# Mutating a minibinder against a hemerythrin-like protein

The target is a hemerythrin-like metal-binding protein from Cyanobacteriota.

Target sequence: MPLVMWNDTLKIGVPEIDRQHQQLIEQMNALVDAMNTNRGKEEIQKIIQFLDLYVWQHFGFEENCMQKHSCPVACQNKEAHAKFSATFREIKAEFNAKGASLPLAMKVNEHLLDWFVNHIKRIDRELKASMK

Starting binder: MKELLKMFVELPNLSPEERIKQMKKIKEEVKEELEKAKDDEDALMKLYLFIVLNGLIVEMMSEDLKDIVKEIAKIANEAAKEYIKREEEKKKNQ

The predicted pose of the binder on its target:
């Protein structure tokens, strides 16, 4: 099922961060497609594992850059990342126990899709400002 | 669902004015599809994810569409919450 592709309006102007954002959006699209096509539990689990890895790598990159450049919101950002990671672990555990469900889909939207996009735009732009 | 997908896929090829009109049509189609799916959790879940993900992508594509995208997401959230509430009430009344 095709979705709207990555485009230039999503760029914040930091090439490695823009690349990571594009990859994360592509994996979110793959998750929705897998759920919509009734792909098996194991395939959906692999997509969730890829998302977990990409989120971990992105947060790690962002936190290291903020620490290196003494970004004023570094502590706040690290706390936000910890809350997101804990919620993501809950989503993984719930999926592994029960599979896809409407309550889980609502958690995915609220705590992964909507939150992640807004967080990336705000915090990543603050990181960019600190580096230049 | 096929009609909704077609409506979303066409958006980049439309003028800004035509995009607003298309999103209003999408909103009405979303209401109809959610009503059809209201008693089928699997159908409602798939429709919910489809609506909110495509809505988020449209919002990132065009700031002009932000308000109507949030209206559509609210409609989907309300339908999902109503389903969950009805299922919880069934458990209490057993």

All structures and binding outcomes here come from computational prediction, and none has been measured.

## Helix 3 and its hydrophobic partners

Step 1 combines E41S, Y48V and M61H. Binder Glu41 hydrogen-bonds to the backbone of target Leu102, and binder Met61 grazes target Val4. Binder Tyr48 lies across target Leu102, Ala105 and Met106 and hydrogen-bonds to Asn109. Predicted binding is greatly reduced, with no reliable placement of the binder. Losing the tyrosine is a plausible cause, but the mutations are not tested separately.

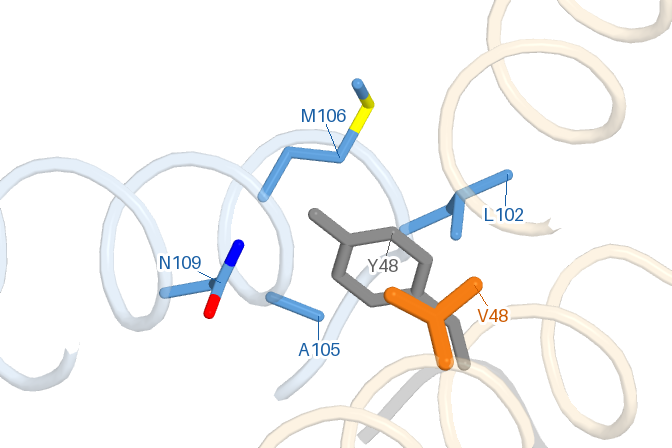
Y48V overlaid on the parent's pose, with the old side chain gray, the new one orange, and target Leu102, Ala105, Met106 and Asn109 blue. In every panel, a dashed line is a polar contact in that particular model; the discussion ignores those that don't recur across predictions.

Step 2, again from the starting binder, is M60K, replacing a methionine that rests against target Leu10 and Ile25. Computed binding goes down sharply. No convincing complex forms, probably because a charged amine is costly to bury among these nonpolar side chains.

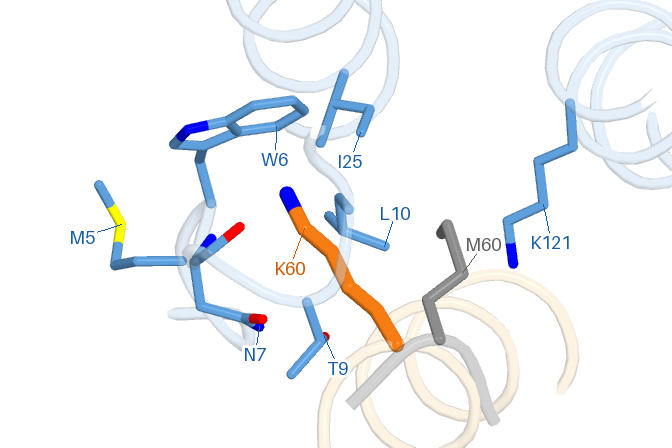
M60K overlaid on the parent's pose, near target Leu10 and Ile25.

## Helix 4 beside target Pro103 and Met106

Step 3 makes K81L, where the binder's lysine leans on target Met106. Predicted binding is greatly improved, and this becomes the parent sequence. Leucine keeps the same partner, and likely suits it better by offering a nonpolar surface without a charge. Elsewhere, binder Asp42 gains a hydrogen bond to the backbone of target Gly40, and binder Leu49 trades target Met35 for Ile47.

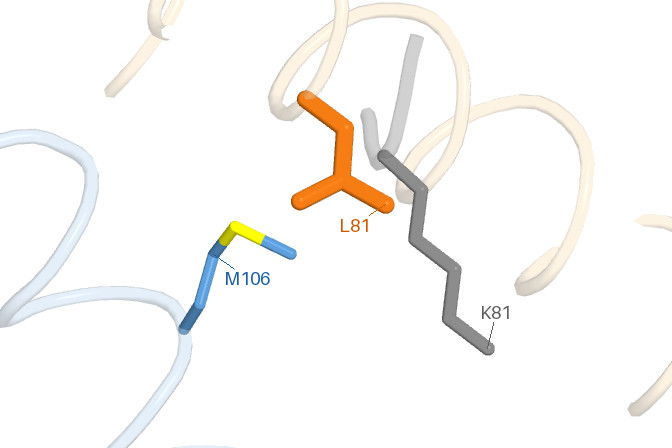
K81L beside target Met106.

Step 4 tries I84Y at an isoleucine touching target Pro103. It is predicted to be very harmful and is dropped. Tyrosine still meets the proline, so the contacts do not explain the loss, though the ring may be too bulky here.

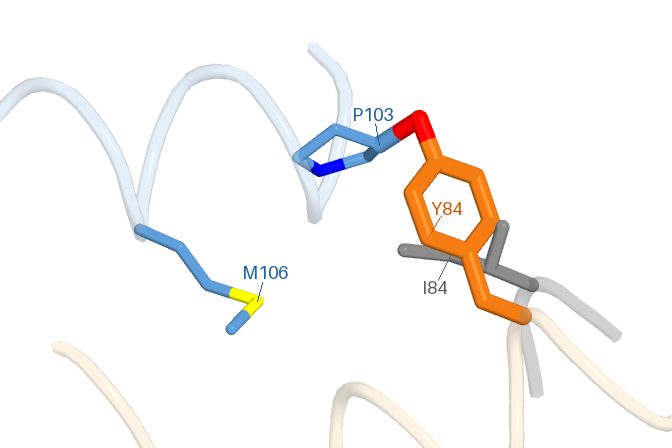
I84Y with target Pro103 and Met106.

## Along helix 3 and neighboring helix 1

Step 5 brings together F8V, M45L and L56R. Binder Phe8 only brushes target Leu3. Binder Met45 nestles among target Gly40, Ile44, Ala100 and Ser101, while binder Leu56 covers target Leu113, Asp114 and Val117. The variant is far inferior by the score. Binder Leu45 loses target Gly40, Ile44 and Ser101 while reaching Leu102. Binder Arg56 adds a salt bridge to target Asp114 and a hydrogen bond to Asn109, but these apparently cannot offset the combined cost of the mutations.

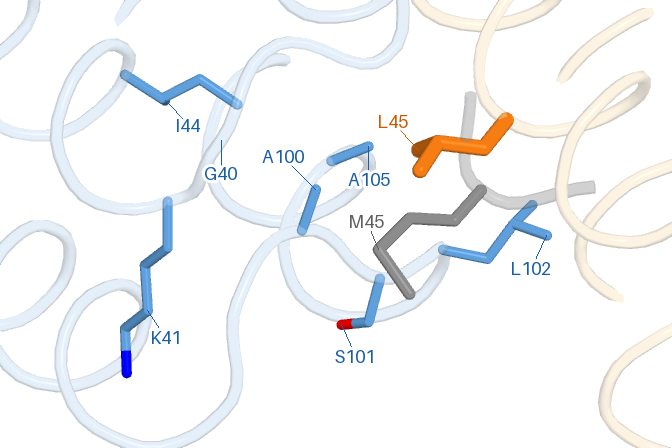
M45L among target Gly40, Ile44, Ala100 and Leu102.

Step 6 changes the same methionine and leucine with M45V and L56A, and adds E59Y. Binder Glu59 forms a salt bridge with target Lys121 but also sits near the like-charged target Asp114. The set is predicted to destabilize the complex severely. Binder Val45 no longer reaches target Ala100 or Ser101, binder Ala56 scarcely meets the target, and the tyrosine touches Lys121 without pairing charges. Any of these losses could contribute.

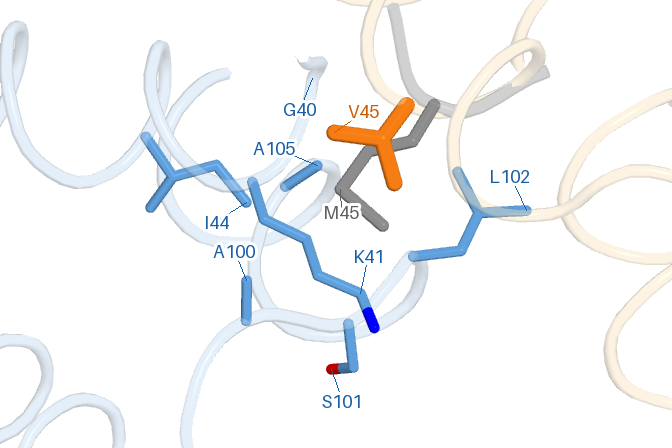
M45V with target Gly40, Ile44, Ala100 and Ser101.

Step 7 introduces L5K, E10K and M61Y. Binder Leu5 skims target Leu3 and Val32, binder Glu10 has no consistent partner, and binder Met61 sits against target Val4 and Leu10. Predicted binding is essentially unchanged, so the parent sequence stays. The tyrosine keeps the methionine's partners, and binder Lys5 forms a salt bridge with target Asp33. That pair may be too exposed to water to add much.

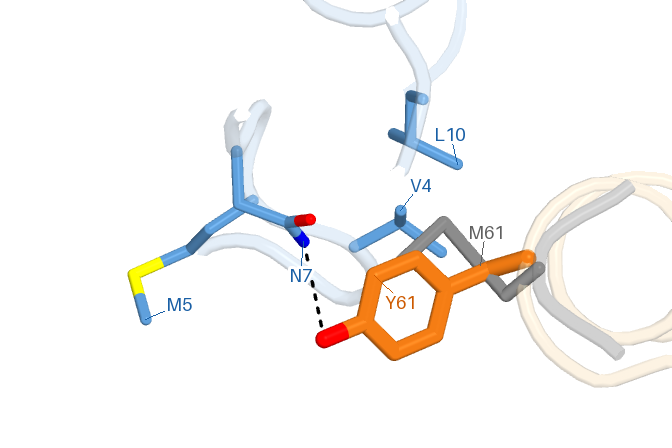
M61Y next to target Val4 and Leu10.

Step 8 is N54R, at an asparagine in contact with target Leu3 and Val32. Computed binding goes down steeply. Arginine retains only Leu3, and the binder's Lys46 and Phe50 lose interactions with target Met35. A long, charged side chain probably fits this nonpolar spot poorly and disturbs its neighbors.

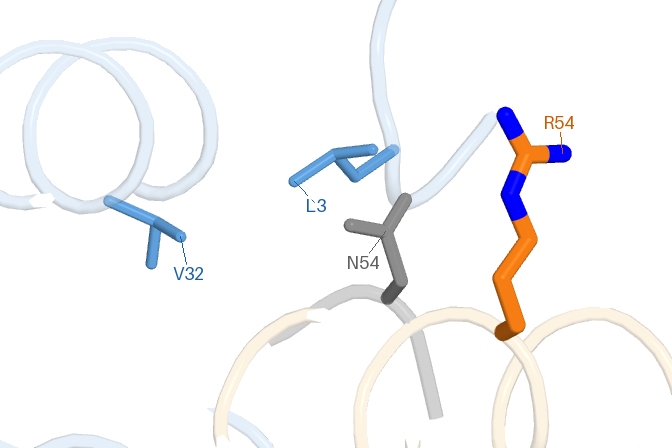
N54R with target Leu3 and Val32.

In step 9, I57V shortens an isoleucine that touches target Leu3, Val4 and Met28. Predicted binding is much reduced. Valine falls short of Met28, and nearby binder residues lose contacts with target Val32 and Met35, suggesting that one missing carbon loosens the surrounding packing.

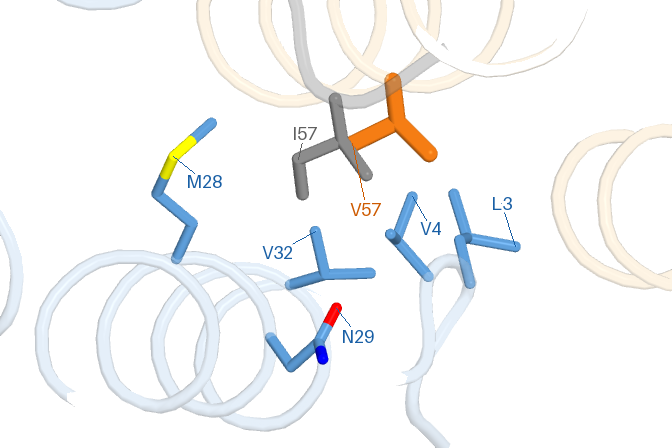
I57V near target Leu3, Val4 and Met28.

Step 10 combines K6R, L44F and L53I. Binder Lys6 makes no lasting contact, binder Leu44 touches target Leu102, and binder Leu53 meets target Met35 and Leu113. Computed binding goes up, and all three mutations join K81L in the parent sequence. The arginine remains off the interface and the phenylalanine stays on Leu102, while binder Ile53 now fits against target Val32, Ile47 and Leu113. Better hydrophobic fit is a reasonable explanation, although no single mutation can take the credit.

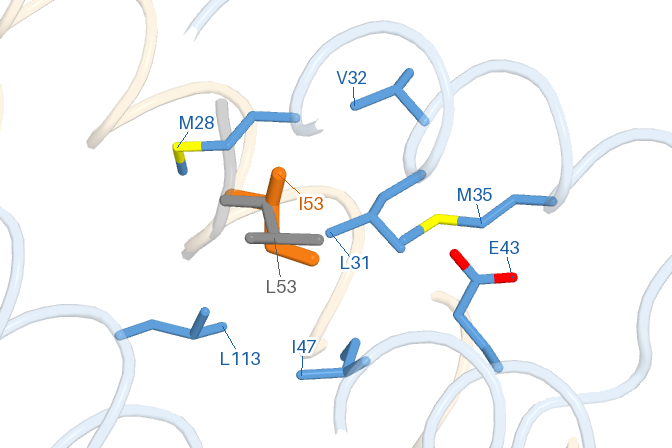
L53I among target Val32, Met35, Ile47 and Leu113.

## The ends and middle of the helical face

Step 11 applies D42E, Y48V and L49I. Binder Asp42 pairs with target Arg39 and hydrogen-bonds to the backbone of Gly40 and Lys41. Binder Tyr48 spans the target patch from Leu102 to Asn109, and binder Leu49 touches target Glu43, Ile47 and Ala105. The combination is predicted to be very harmful, leaving the binder's position uncertain. Both variants containing Y48V behave this way, which casts suspicion on it without isolating it.

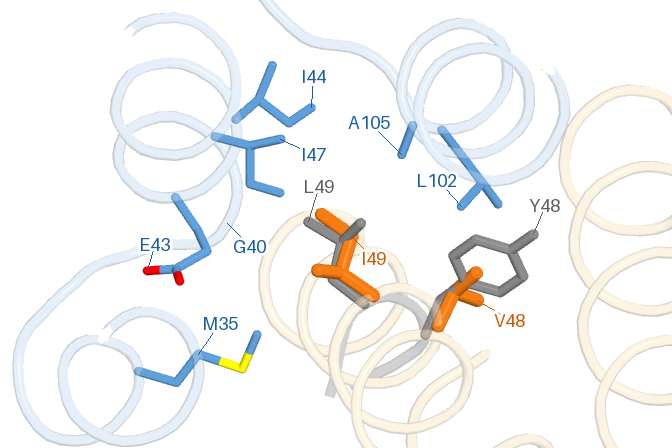
L49I and Y48V overlaid on the parent's pose, near target Glu43, Ile47, Leu102 and Ala105.

Step 12, E63Q, neutralizes a binder glutamate that forms a salt bridge with target Lys121. The result is far inferior by the score. Glutamine finds no steady partner despite its similar size, so the negative charge is probably what matters.

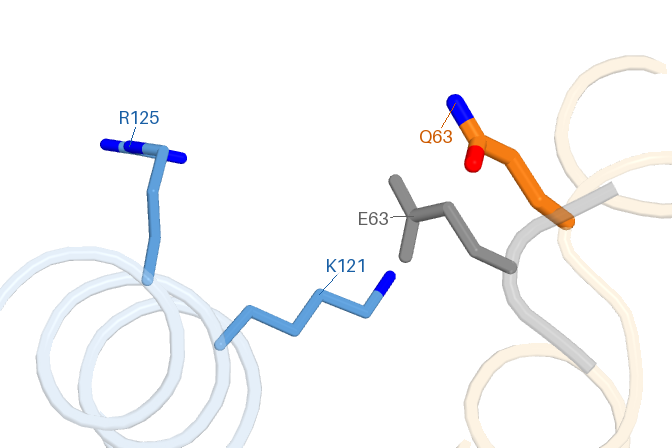
E63Q near target Lys121 and Arg125.

Step 13 makes F50M, E63D and A80L. Binder Phe50 lies on target Val32 and Met35, binder Glu63 pairs with target Lys121, and binder Ala80 tucks against target Leu102 and Met106. Predicted binding is greatly reduced, and no dependable arrangement emerges. The lost ring, the shorter acid or crowding by leucine could each be responsible.

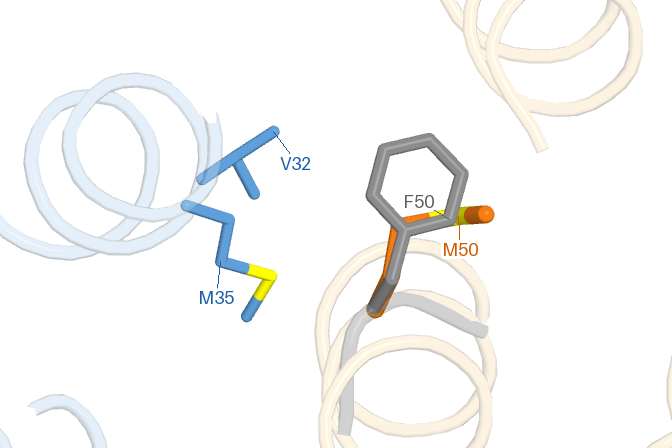
F50M overlaid on the parent's pose, beside target Val32 and Met35.

Step 14 tests M45L alone. The binder's methionine now contacts target Gly40, Ile44, Ala100, Ser101, Leu102 and Ala105. The mutation is predicted to destabilize the complex substantially. Leucine keeps only Gly40, Ile44 and Leu102, and binder Glu41 loses its hydrogen bond to the target backbone. As in steps 5 and 6, a branched replacement seems unable to match methionine's flexible reach.

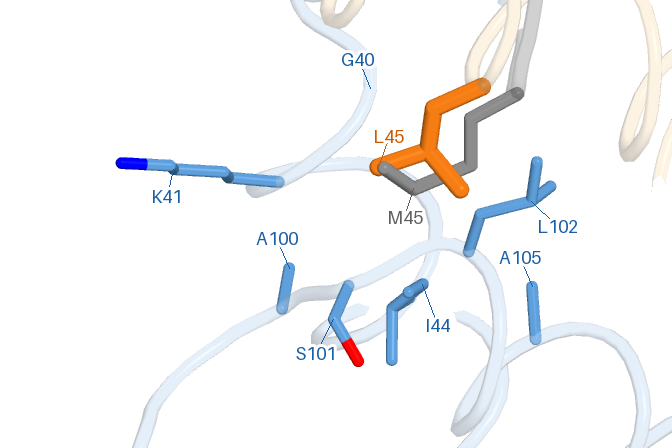
M45L surrounded by target Gly40, Ile44, Ala100, Ser101, Leu102 and Ala105.

Step 15 is E59N, at the other binder glutamate paired with target Lys121. Computed binding goes down by a wide margin. Asparagine hydrogen-bonds to that lysine, but a neutral partner is apparently a poor substitute for the salt bridge, which is also lost in step 6.

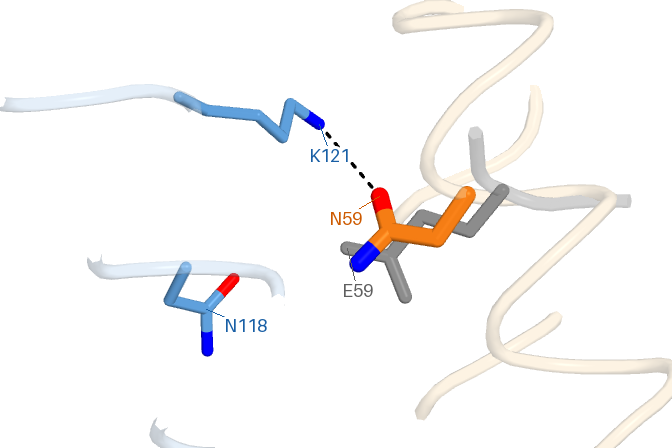
E59N with target Asn118 and Lys121.

In step 16, I53V trims the side chain lodged against target Val32, Ile47 and Leu113. Predicted binding is sharply reduced. Valine gives up those partners and touches target Met35 instead. Since leucine and isoleucine both reach Leu113, valine is likely too small.

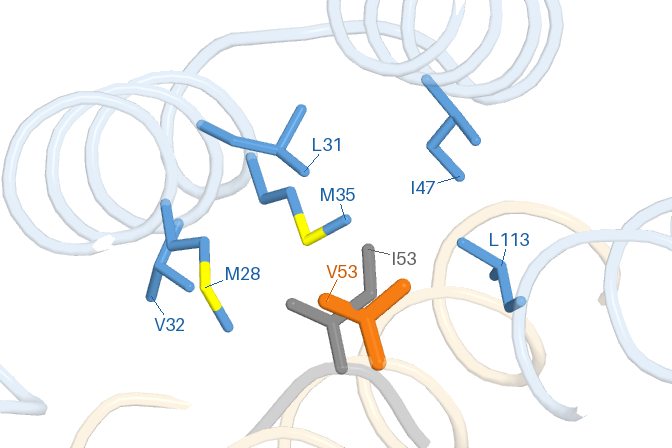
I53V among target Val32, Met35, Ile47 and Leu113.

## The target loop around Arg39

Step 17 makes D40E in the binder loop before helix 3, where the aspartate has no persistent target contact. It is predicted to be very harmful, and the binder cannot be placed reliably. Interface contacts offer no explanation. Aspartate often caps the start of a helix, so the effect may lie in the binder's own fold.

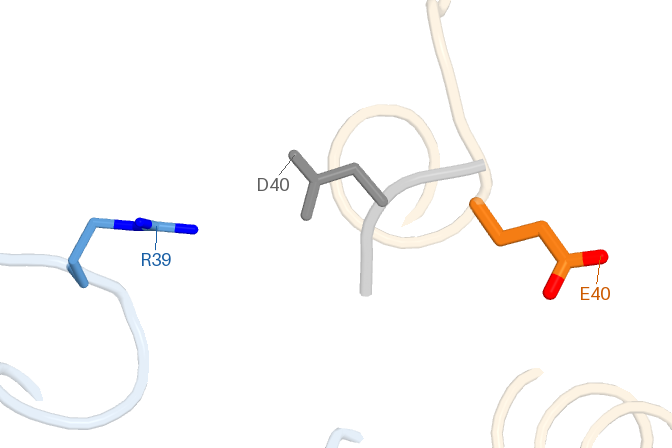
D40E overlaid on the parent's pose, near target Arg39.

Step 18, D42Y, replaces the aspartate that engages target Arg39 and the backbone of Gly40 and Lys41. This variant is far inferior by the score. Tyrosine keeps the backbone hydrogen bonds and adds one to target Glu43, but the salt bridge disappears and binder Met45 loses target Gly40 and Ile44. Both lost charge and added bulk may contribute.

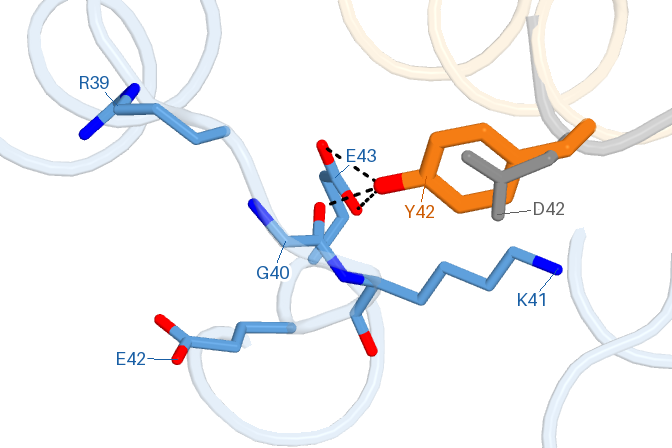
D42Y beside target Arg39, Gly40, Lys41 and Glu43.

## The whole interface

The best design comes from step 10. It carries K6R, L44F, L53I and K81L, and its predicted binding is greatly improved over the start.

Final binder: MKELLRMFVELPNLSPEERIKQMKKIKEEVKEELEKAKDDEDAFMKLYLFIVINGLIVEMMSEDLKDIVKEIAKIANEAALEYIKREEEKKKNQ

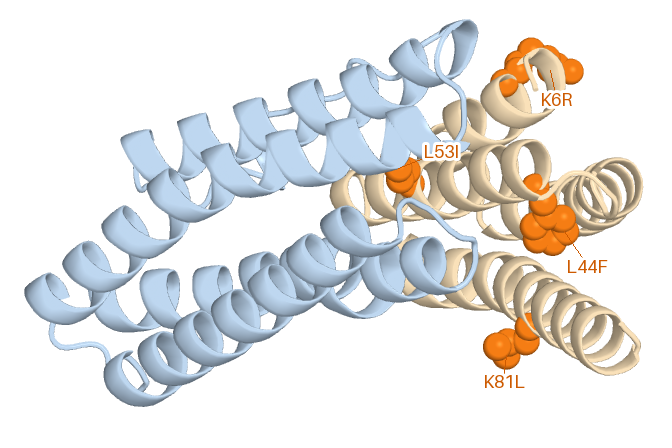
The final complex, with the target pale blue, the binder pale orange and side chains that differ from the start as orange spheres.

The predictions favor a closely fitted, largely nonpolar face on binder helix 3. Single mutations support a flexible methionine at 45, spanning target Gly40 and Ala100, isoleucine over valine at 53 and 57, and methionine over lysine at 60. Binder Tyr48 and Leu56 also look important, though that evidence comes only from combined mutations. On helix 4, the predictions prefer leucine to lysine at 81, against target Met106, and isoleucine to tyrosine at 84.

Around this core they favor acidic binder residues: Asp42 for target Arg39, and Glu59 and Glu63 for target Lys121. They also favor keeping the binder's Asp40 and Asn54. The changes to avoid are shortening core side chains, putting positive charges into nonpolar patches and neutralizing these acids, even when the replacement offers a new hydrogen bond.